# A minibinder on the surface of a Flavobacterium histidine kinase

The surface that this 92-residue minibinder covers on a Flavobacterium histidine kinase consists of an exposed, largely hydrophobic β-strand and neighbouring helices rich in acidic residues. The binder's third strand pairs with the target strand through backbone hydrogen bonds.

Target sequence: MNLSGDIIIIEDDQEDRDILQELLEEVLEKNNYDNKIVLIPDSTAVLDYLRSTKDSPFLIISDINMPKLDGFKLRQQIFEDQDLNDKCIPYVFLTTSGDNVDFMKKAYGLSIQGYFTKPNDFTEYQSLLSDIVRYWKVAKIANRVGYPY

Starting binder: GIIEEYKEALKKYVLSVDIKEDGEEDGIATLFIIVERERKGKPYIFPFPIRVPVKDSEKEVDIDLNLGFLKLYKPDVTSQEILQILIDYFSH

Backbone model:
């Protein structure tokens, strides 16, 4: 079921990835959610991964500043791929780059589902992740009611 | 074959492993390796691609790995050397 689908973390920095994984694991446990975490440190592997899985992921959390293929270019490739875009996978940016208005405008022009700055405080960070996951547990999207209608 | 050998060897160090072949040219396959690992008692999934010689045990390939903690470019490695690199990474 899509509500139990994987949560994909796209993050090249090992320390940021470890922190995000740990905090997200605590959020899933506290709420008794059974989602699995998928860690993809290499953004260039993401399209192939999405094409290889039978089940639609629940949520994608992506960094922006990544080597080889940055988060905007990665999101653009997914958005322009009709089969992947038709999966309607919620896609949020979680980044260290403060409130850059130009980045935010660019991101929403690519139809992302949220743009967030990583909090410095771990309690705030965990609370943000909880809010994102809980929102998507209740939000209505087409890919969670089966195919076709 | 080499794919089954990789599965048998890696499954000793991970919760589960699946390997999908995404293509082959000149005896070198692109393998998409999907491992399930554990961190502090919680499972997570870690997928990655790698190019592996699959027909000739002496054939060599250049690899460019990003396994998070391990970022490695290494020229002229055989399938057995690649497997040992993966074992070393997943065994710790």
């Amino acid at each position: 079921m899509n509500l139990s689908g994987d949560i994909i973390i796209i993050e090249d920095d090992q320390e940021d990835r470890d922190i995000l994984q740990e905090l997200l694991e605590e959020v899933l446990e506290k709420n008794n959610y059974d989602n699995k975490i998928v860690l993809i440190p290499d953004s260039t592997a993401v399209l192939d991964y999405l094409r290889s899985t039978k089940d639609s992921p629940f949520l994608i959390i992506s960094d922006i500043n990544m080597p080889k293929l940055d988060g905007f270019k990665l999101r653009q490739q997914i958005f322009e791929d009709q089969d992947l875009n038709d999966k309607c996978i919620p896609y949020v940016f979680l980044t260290t780059s403060g409130d850059n208005v130009d980045f935010m405008k660019k991101a929403y022009g690519l139809s992302i589902q949220g743009y967030f700055t990583k909090p410095n405080d771990f309690t705030e960070y965990q609370s943000l992740l909880s809010d994102i996951v809980r929102y998507w547990k209740v939000a209505k999207i087409a890919n969670r009611v089966g195919y076709p209608y | 074959g080499i794919i089954e050998e990789y599965k048998e060897a890696l499954k000793k160090y991970v919760l589960s492993v699946d390997i999908k072949e995404d293509g082959e040219e000149d005896g070198i396959a692109t393998l998409f390796i999907i491992v399930e690992r554990e961190r502090k008692g919680k499972p997570y999934i870690f997928p990655f691609p790698i190019r592996v010689p699959v027909k000739d045990s002496e054939k060599e390939v250049d690899i460019d790995l990003n396994l998070g903690f391990l970022k490695l470019y290494k020229p002229d490695v055989t399938s057995q050397e690649i497997l040992q690199i993966l074992i070393d990474y997943f065994s710790h």

All structures and binding effects here are model predictions, and experiments might show otherwise. Each step alters the template, the best design so far, and is compared with it. Substitutions carry forward only where stated.

## 1. Arginine 39 to alanine, lysine 40 to tyrosine

The binder's Arg39 and Lys40 both form salt bridges with target Glu22, and Arg39 also rests against Gln21. The variant is predicted to bind far worse. No reliable bound arrangement emerges. Stripping both charges from beside the acidic helix is a plausible cause, though the two effects cannot be separated.

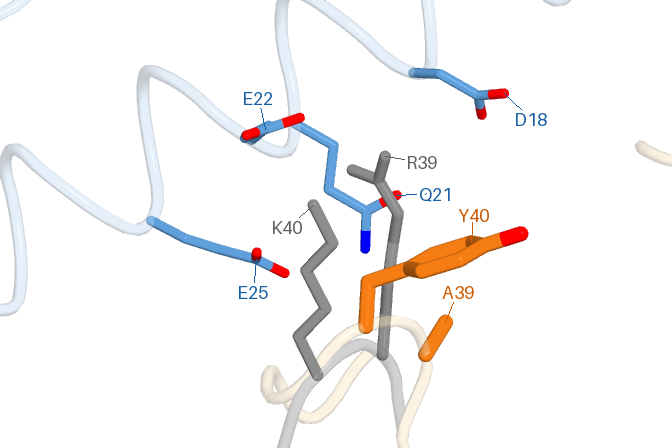
Arginine 39 to alanine and lysine 40 to tyrosine, overlaid on the template's pose near target Gln21, Glu22 and Glu25, with old side chains gray, new ones orange and target residues blue. Dashes in these pictures mark polar contacts in a single prediction; the description keeps to bonds found in a majority of the models.

## 2. Phenylalanine 32 to leucine

Phe32, on the binder's second strand, lies against target Asp48 and Tyr49. With leucine, the design is predicted to bind far better and becomes the template. Leu32 keeps both partners, and binder Asp22 now meets Asp48. The smaller side chain probably lets the sheet settle closer to this helix.

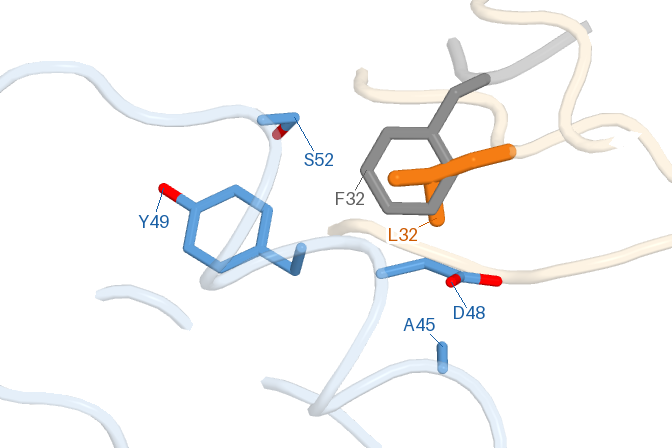
Phenylalanine 32 to leucine, beside target Asp48 and Tyr49.

## 3. Arginine 39 to glutamate

In the template, second-strand Arg39 contacts target Gln21 and pairs with Glu22 and Glu25. The charge-reversed variant is predicted to bind far worse. Its placement on the target is uncertain, but repulsion between carboxylates is a likely explanation.

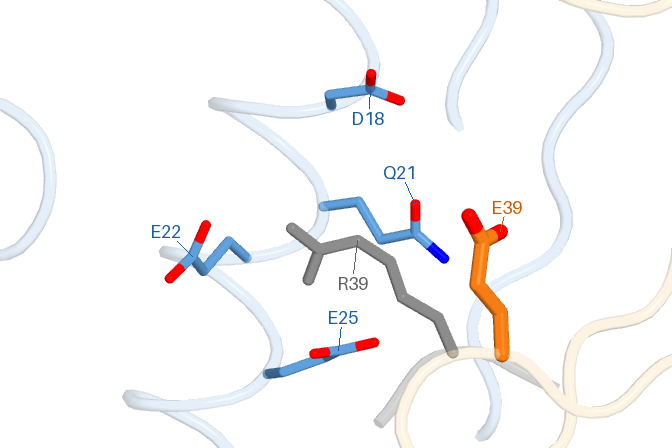
Arginine 39 to glutamate, with target Asp18, Gln21, Glu22 and Glu25.

## 4. Phenylalanine 46 to tyrosine

Phe46, on the binder's pairing strand, covers target Leu39 and Pro41. The tyrosine version is predicted to bind worse. Both contacts persist, and binder Ile45 even gains one with target Tyr49, so the contacts do not explain the decline. The added hydroxyl may be poorly accommodated on this nonpolar patch.

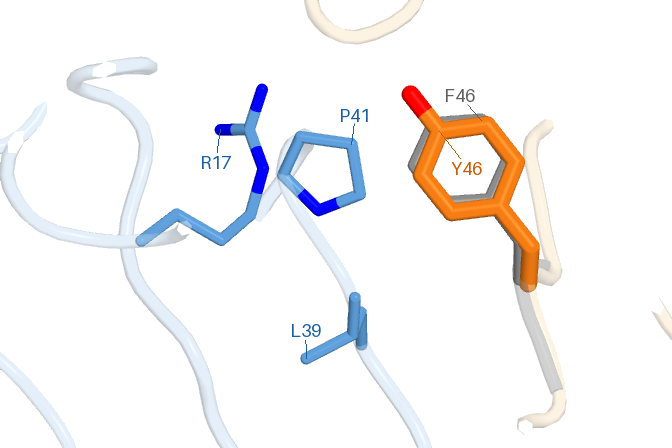
Phenylalanine 46 to tyrosine, near target Arg17, Leu39 and Pro41.

## 5. Leucine 67 to isoleucine

Leu67, on the binder's fourth strand, only grazes target Arg17. Predicted binding is essentially unchanged. Ile67 makes no lasting contact, suggesting that a conservative exchange matters little at this margin.

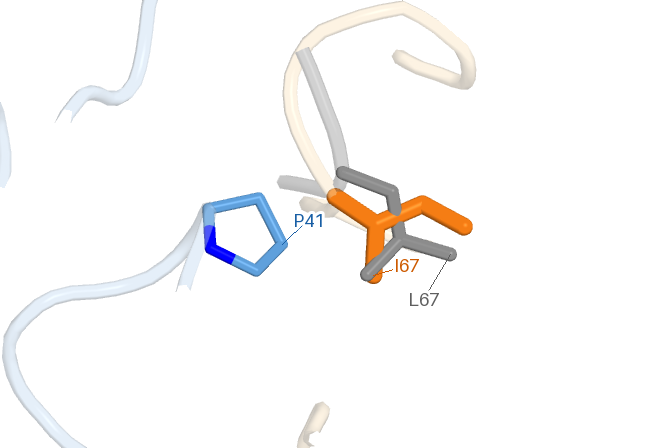
Leucine 67 to isoleucine, shown with target Pro41.

## 6. Lysine 40 to phenylalanine, lysine 71 to arginine

The binder's loop residue Lys40 pairs with target Glu22, while fifth-strand Lys71 just reaches Asp12. This combination is predicted to bind far worse.

Phe40 merely brushes target Glu25, and Arg71 approaches the similarly charged target Lys68. Binder Arg39 trades its bridges to Glu22 and Glu25 for one to Asp18 and a hydrogen bond to Gln21. Both the disturbed charge network and the new repulsion could contribute.

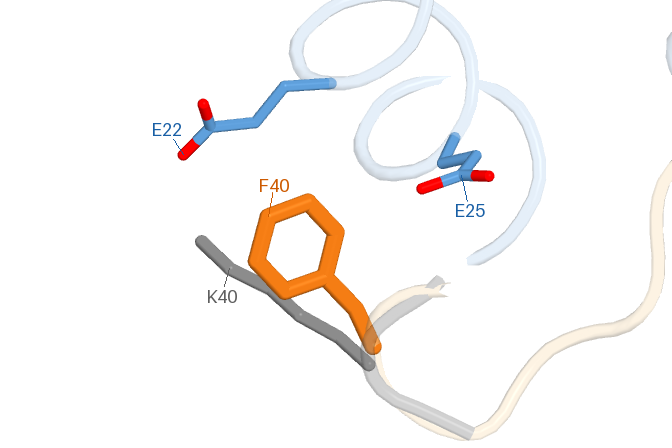
Lysine 40 to phenylalanine, near target Glu22 and Glu25.

## 7. Lysine 20 to glutamate, leucine 67 to lysine

Lys20, on the binder's first strand, leans on target Ser52, and Leu67 skims target Arg17. The resulting design is predicted to bind far worse. No dependable complex is obtained. Glu20 might be repelled by target Asp48, or Lys67 might unsettle a hydrophobic position in the binder.

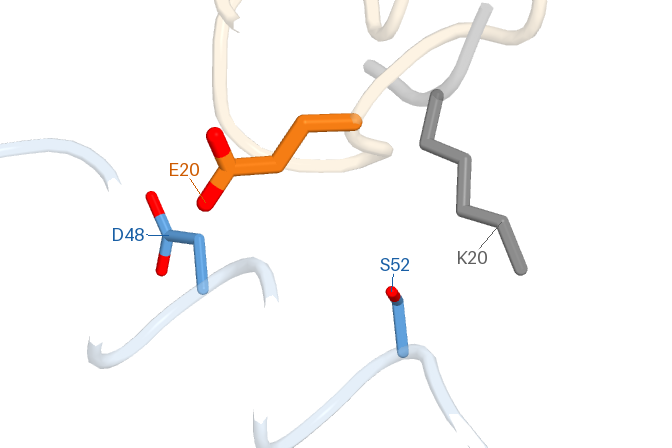
Lysine 20 to glutamate, overlaid on the template's pose near target Asp48 and Ser52.

## 8. Phenylalanine 48 to tryptophan, lysine 71 to glutamate

Binder Phe48, on the pairing strand, has no persistent target partner, and Lys71 lightly touches target Asp12. With both replaced, the binder is predicted to bind worse. Neither new residue holds a target contact, leaving the cause unclear; altered packing within the binder is one possibility.

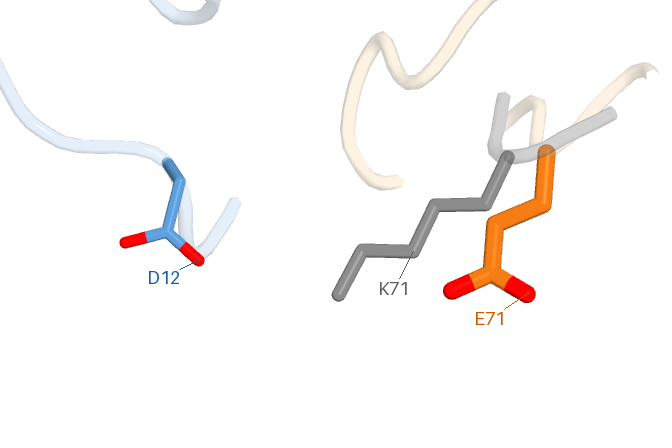
Lysine 71 to glutamate, shown with target Asp12.

## 9. Aspartate 22 to valine, phenylalanine 46 to leucine

The binder's first-strand Asp22 sits against another acid, target Asp48, while Phe46 covers target Leu39 and Pro41. The variant is predicted to bind better, and both substitutions enter the template.

Val22 still touches Asp48, Leu46 retains only Pro41, and binder Tyr44 loses contact with target Gln21. Relief of charge repulsion is an attractive explanation, but neither substitution is tested alone.

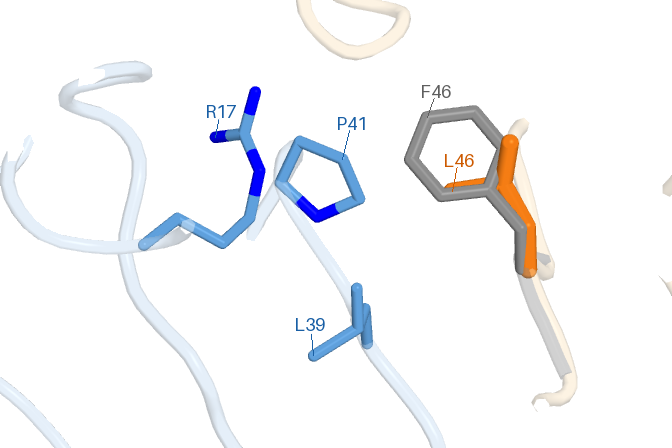
Phenylalanine 46 to leucine, near target Arg17, Leu39 and Pro41.

## 10. Arginine 39 to tryptophan, proline 47 to isoleucine

Binder Arg39 bridges target Glu22 and Glu25, and Pro47, on the pairing strand, nestles among target Val38, Ile40 and Tyr49. The design is predicted to bind about as well as the template, which stays in place.

Trp39 lies across Asp18, Gln21 and Glu22 without salt bridges. Ile47 keeps proline's partners and adds a backbone hydrogen bond to target Leu39. A gain and a loss may cancel, or both effects may be small.

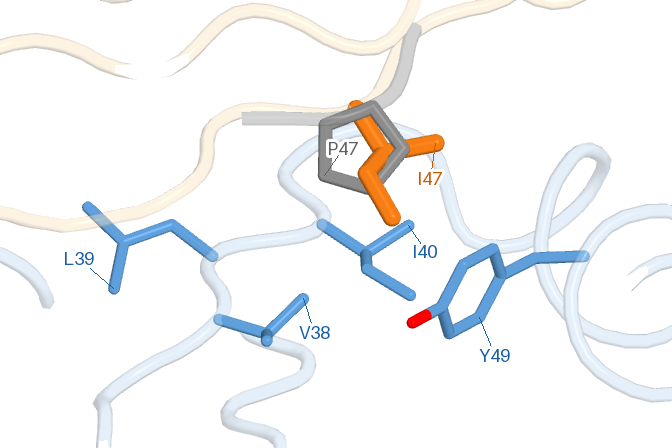
Proline 47 to isoleucine, with target Val38, Leu39, Ile40 and Tyr49.

## 11. Phenylalanine 48 to alanine, phenylalanine 69 to valine

In this template, Phe48 and the loop residue Phe69 make glancing contacts with target Ala45 and Gln14, respectively. Without the two rings, the binder is predicted to bind worse.

Ala48 has no stable partner, Val69 grazes Gln14 and Arg17, and binder Asn66 loses its hydrogen bond to the backbone of target Asp12. One or both rings may help position neighbouring binder residues.

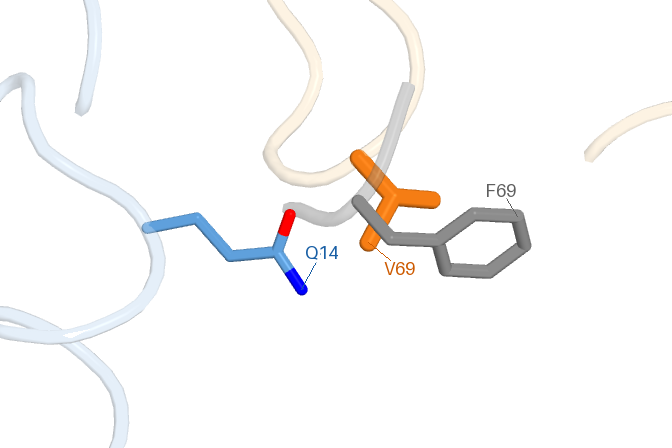
Phenylalanine 69 to valine, near target Gln14.

## 12. Proline 49 to glutamate

Pro49, further along the binder's pairing strand, touches target Asp42 and Ala45. Predicted binding stays about the same. Glu49 meets Ala45 and Asp48, while binder Leu32 loses contact with target Tyr49. Any benefit from the new packing may be offset by the nearby negative charge of Asp48.

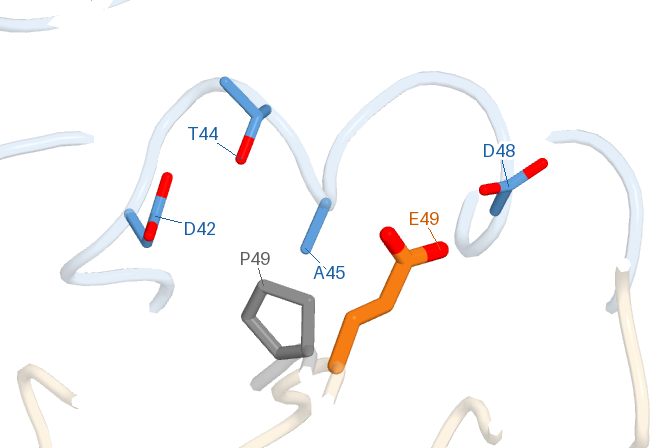
Proline 49 to glutamate, with target Asp42, Ala45 and Asp48.

## 13. Proline 47 to alanine, proline 49 to glutamate

Binder Pro47 contacts target Val38, Ile40 and Tyr49, and Pro49 contacts Asp42 and Ala45. This design is predicted to bind better and becomes the template.

Ala47 keeps only Tyr49 of those partners but forms a backbone hydrogen bond with target Leu39. Glu49 behaves as in step 12, where it is neutral alone, so the gain appears to depend on Ala47. Unlike proline, alanine has a backbone NH, which probably extends the strand pairing. Isoleucine makes the same bond in step 10, where Trp39 or the bulkier side chain at 47 may mask the benefit.

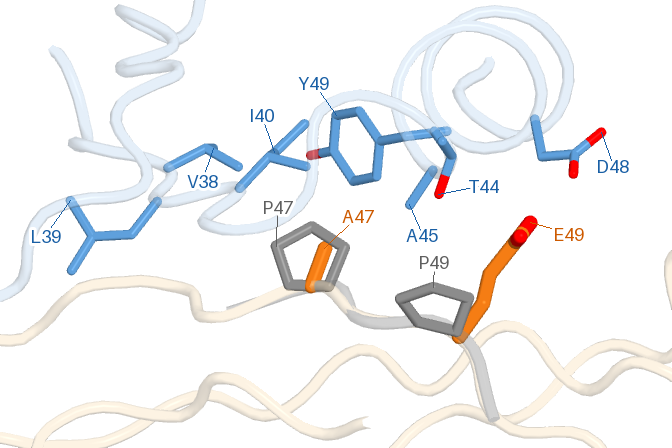
Proline 47 to alanine and proline 49 to glutamate, with target Leu39, Ala45, Asp48 and Tyr49.

## 14. Arginine 39 to asparagine

Binder Arg39 still touches target Gln21 and bridges Glu22 and Glu25. The asparagine variant is predicted to bind about equally well. Asn39 lies against Gln21 and hydrogen-bonds to Glu25, suggesting that a neutral polar contact can replace these salt bridges, at least with Lys40 present.

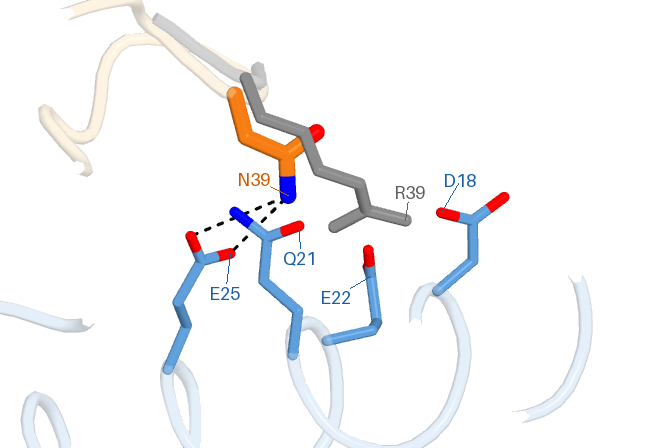
Arginine 39 to asparagine, near target Gln21, Glu22 and Glu25.

## 15. Glutamate 49 to leucine, asparagine 66 to leucine

Binder Glu49 contacts target Ala45 and Asp48, while fourth-strand Asn66 touches target Pro41 and hydrogen-bonds to the Asp12 backbone. With two leucines, the design is predicted to bind far worse.

Leu49 retains only Ala45 and Leu66 disengages, although binder Leu46 gains contact with target Leu39. Since position 49 accepts both proline and glutamate, losing Asn66 is the likelier cause, though it is not isolated.

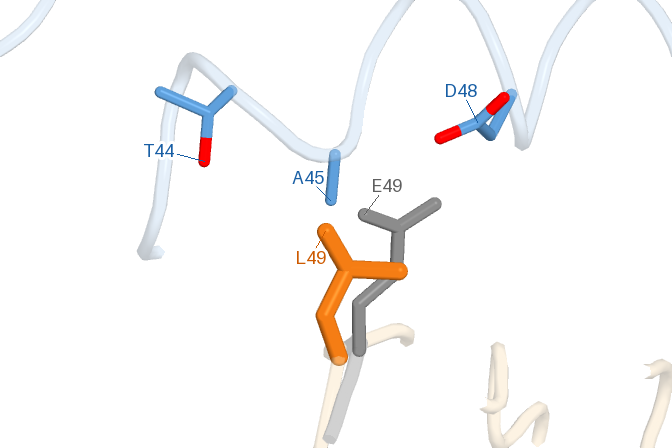
Glutamate 49 to leucine, with target Thr44, Ala45 and Asp48.

## What this target wants from a binder

The best design comes from step 13 and carries Val22, Leu32, Leu46, Ala47 and Glu49. It is predicted to bind far better than the start, with a confidently modelled interface.

Final binder: GIIEEYKEALKKYVLSVDIKEVGEEDGIATLLIIVERERKGKPYILAFEIRVPVKDSEKEVDIDLNLGFLKLYKPDVTSQEILQILIDYFSH

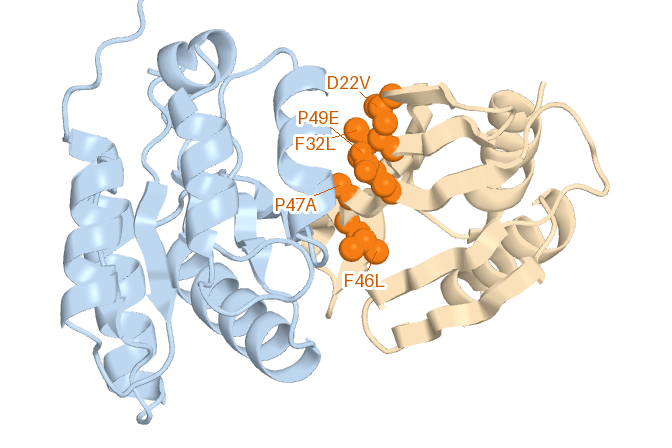
The final complex, with the target pale blue, the binder pale orange and side chains that differ from the start as orange spheres.

The predictions favor a binder strand whose positions 45 and 47 pair with the backbone of target Ile37 and Leu39. Alanine suits position 47 better than proline, and position 46 prefers a nonpolar side chain to tyrosine. Against target Asp48 and Tyr49, leucine at binder position 32 gives the clearest single gain, and an uncharged residue at 22 may help.

Facing target Glu22 and Glu25, the predictions favor keeping binder Lys40, with arginine or a neutral contact-forming residue such as asparagine at 39, and avoiding glutamate there. They also favor retaining binder Lys20, Asn66, Lys71 and the phenylalanines at 48 and 69, although the evidence for these, as for Lys40, comes only from paired substitutions.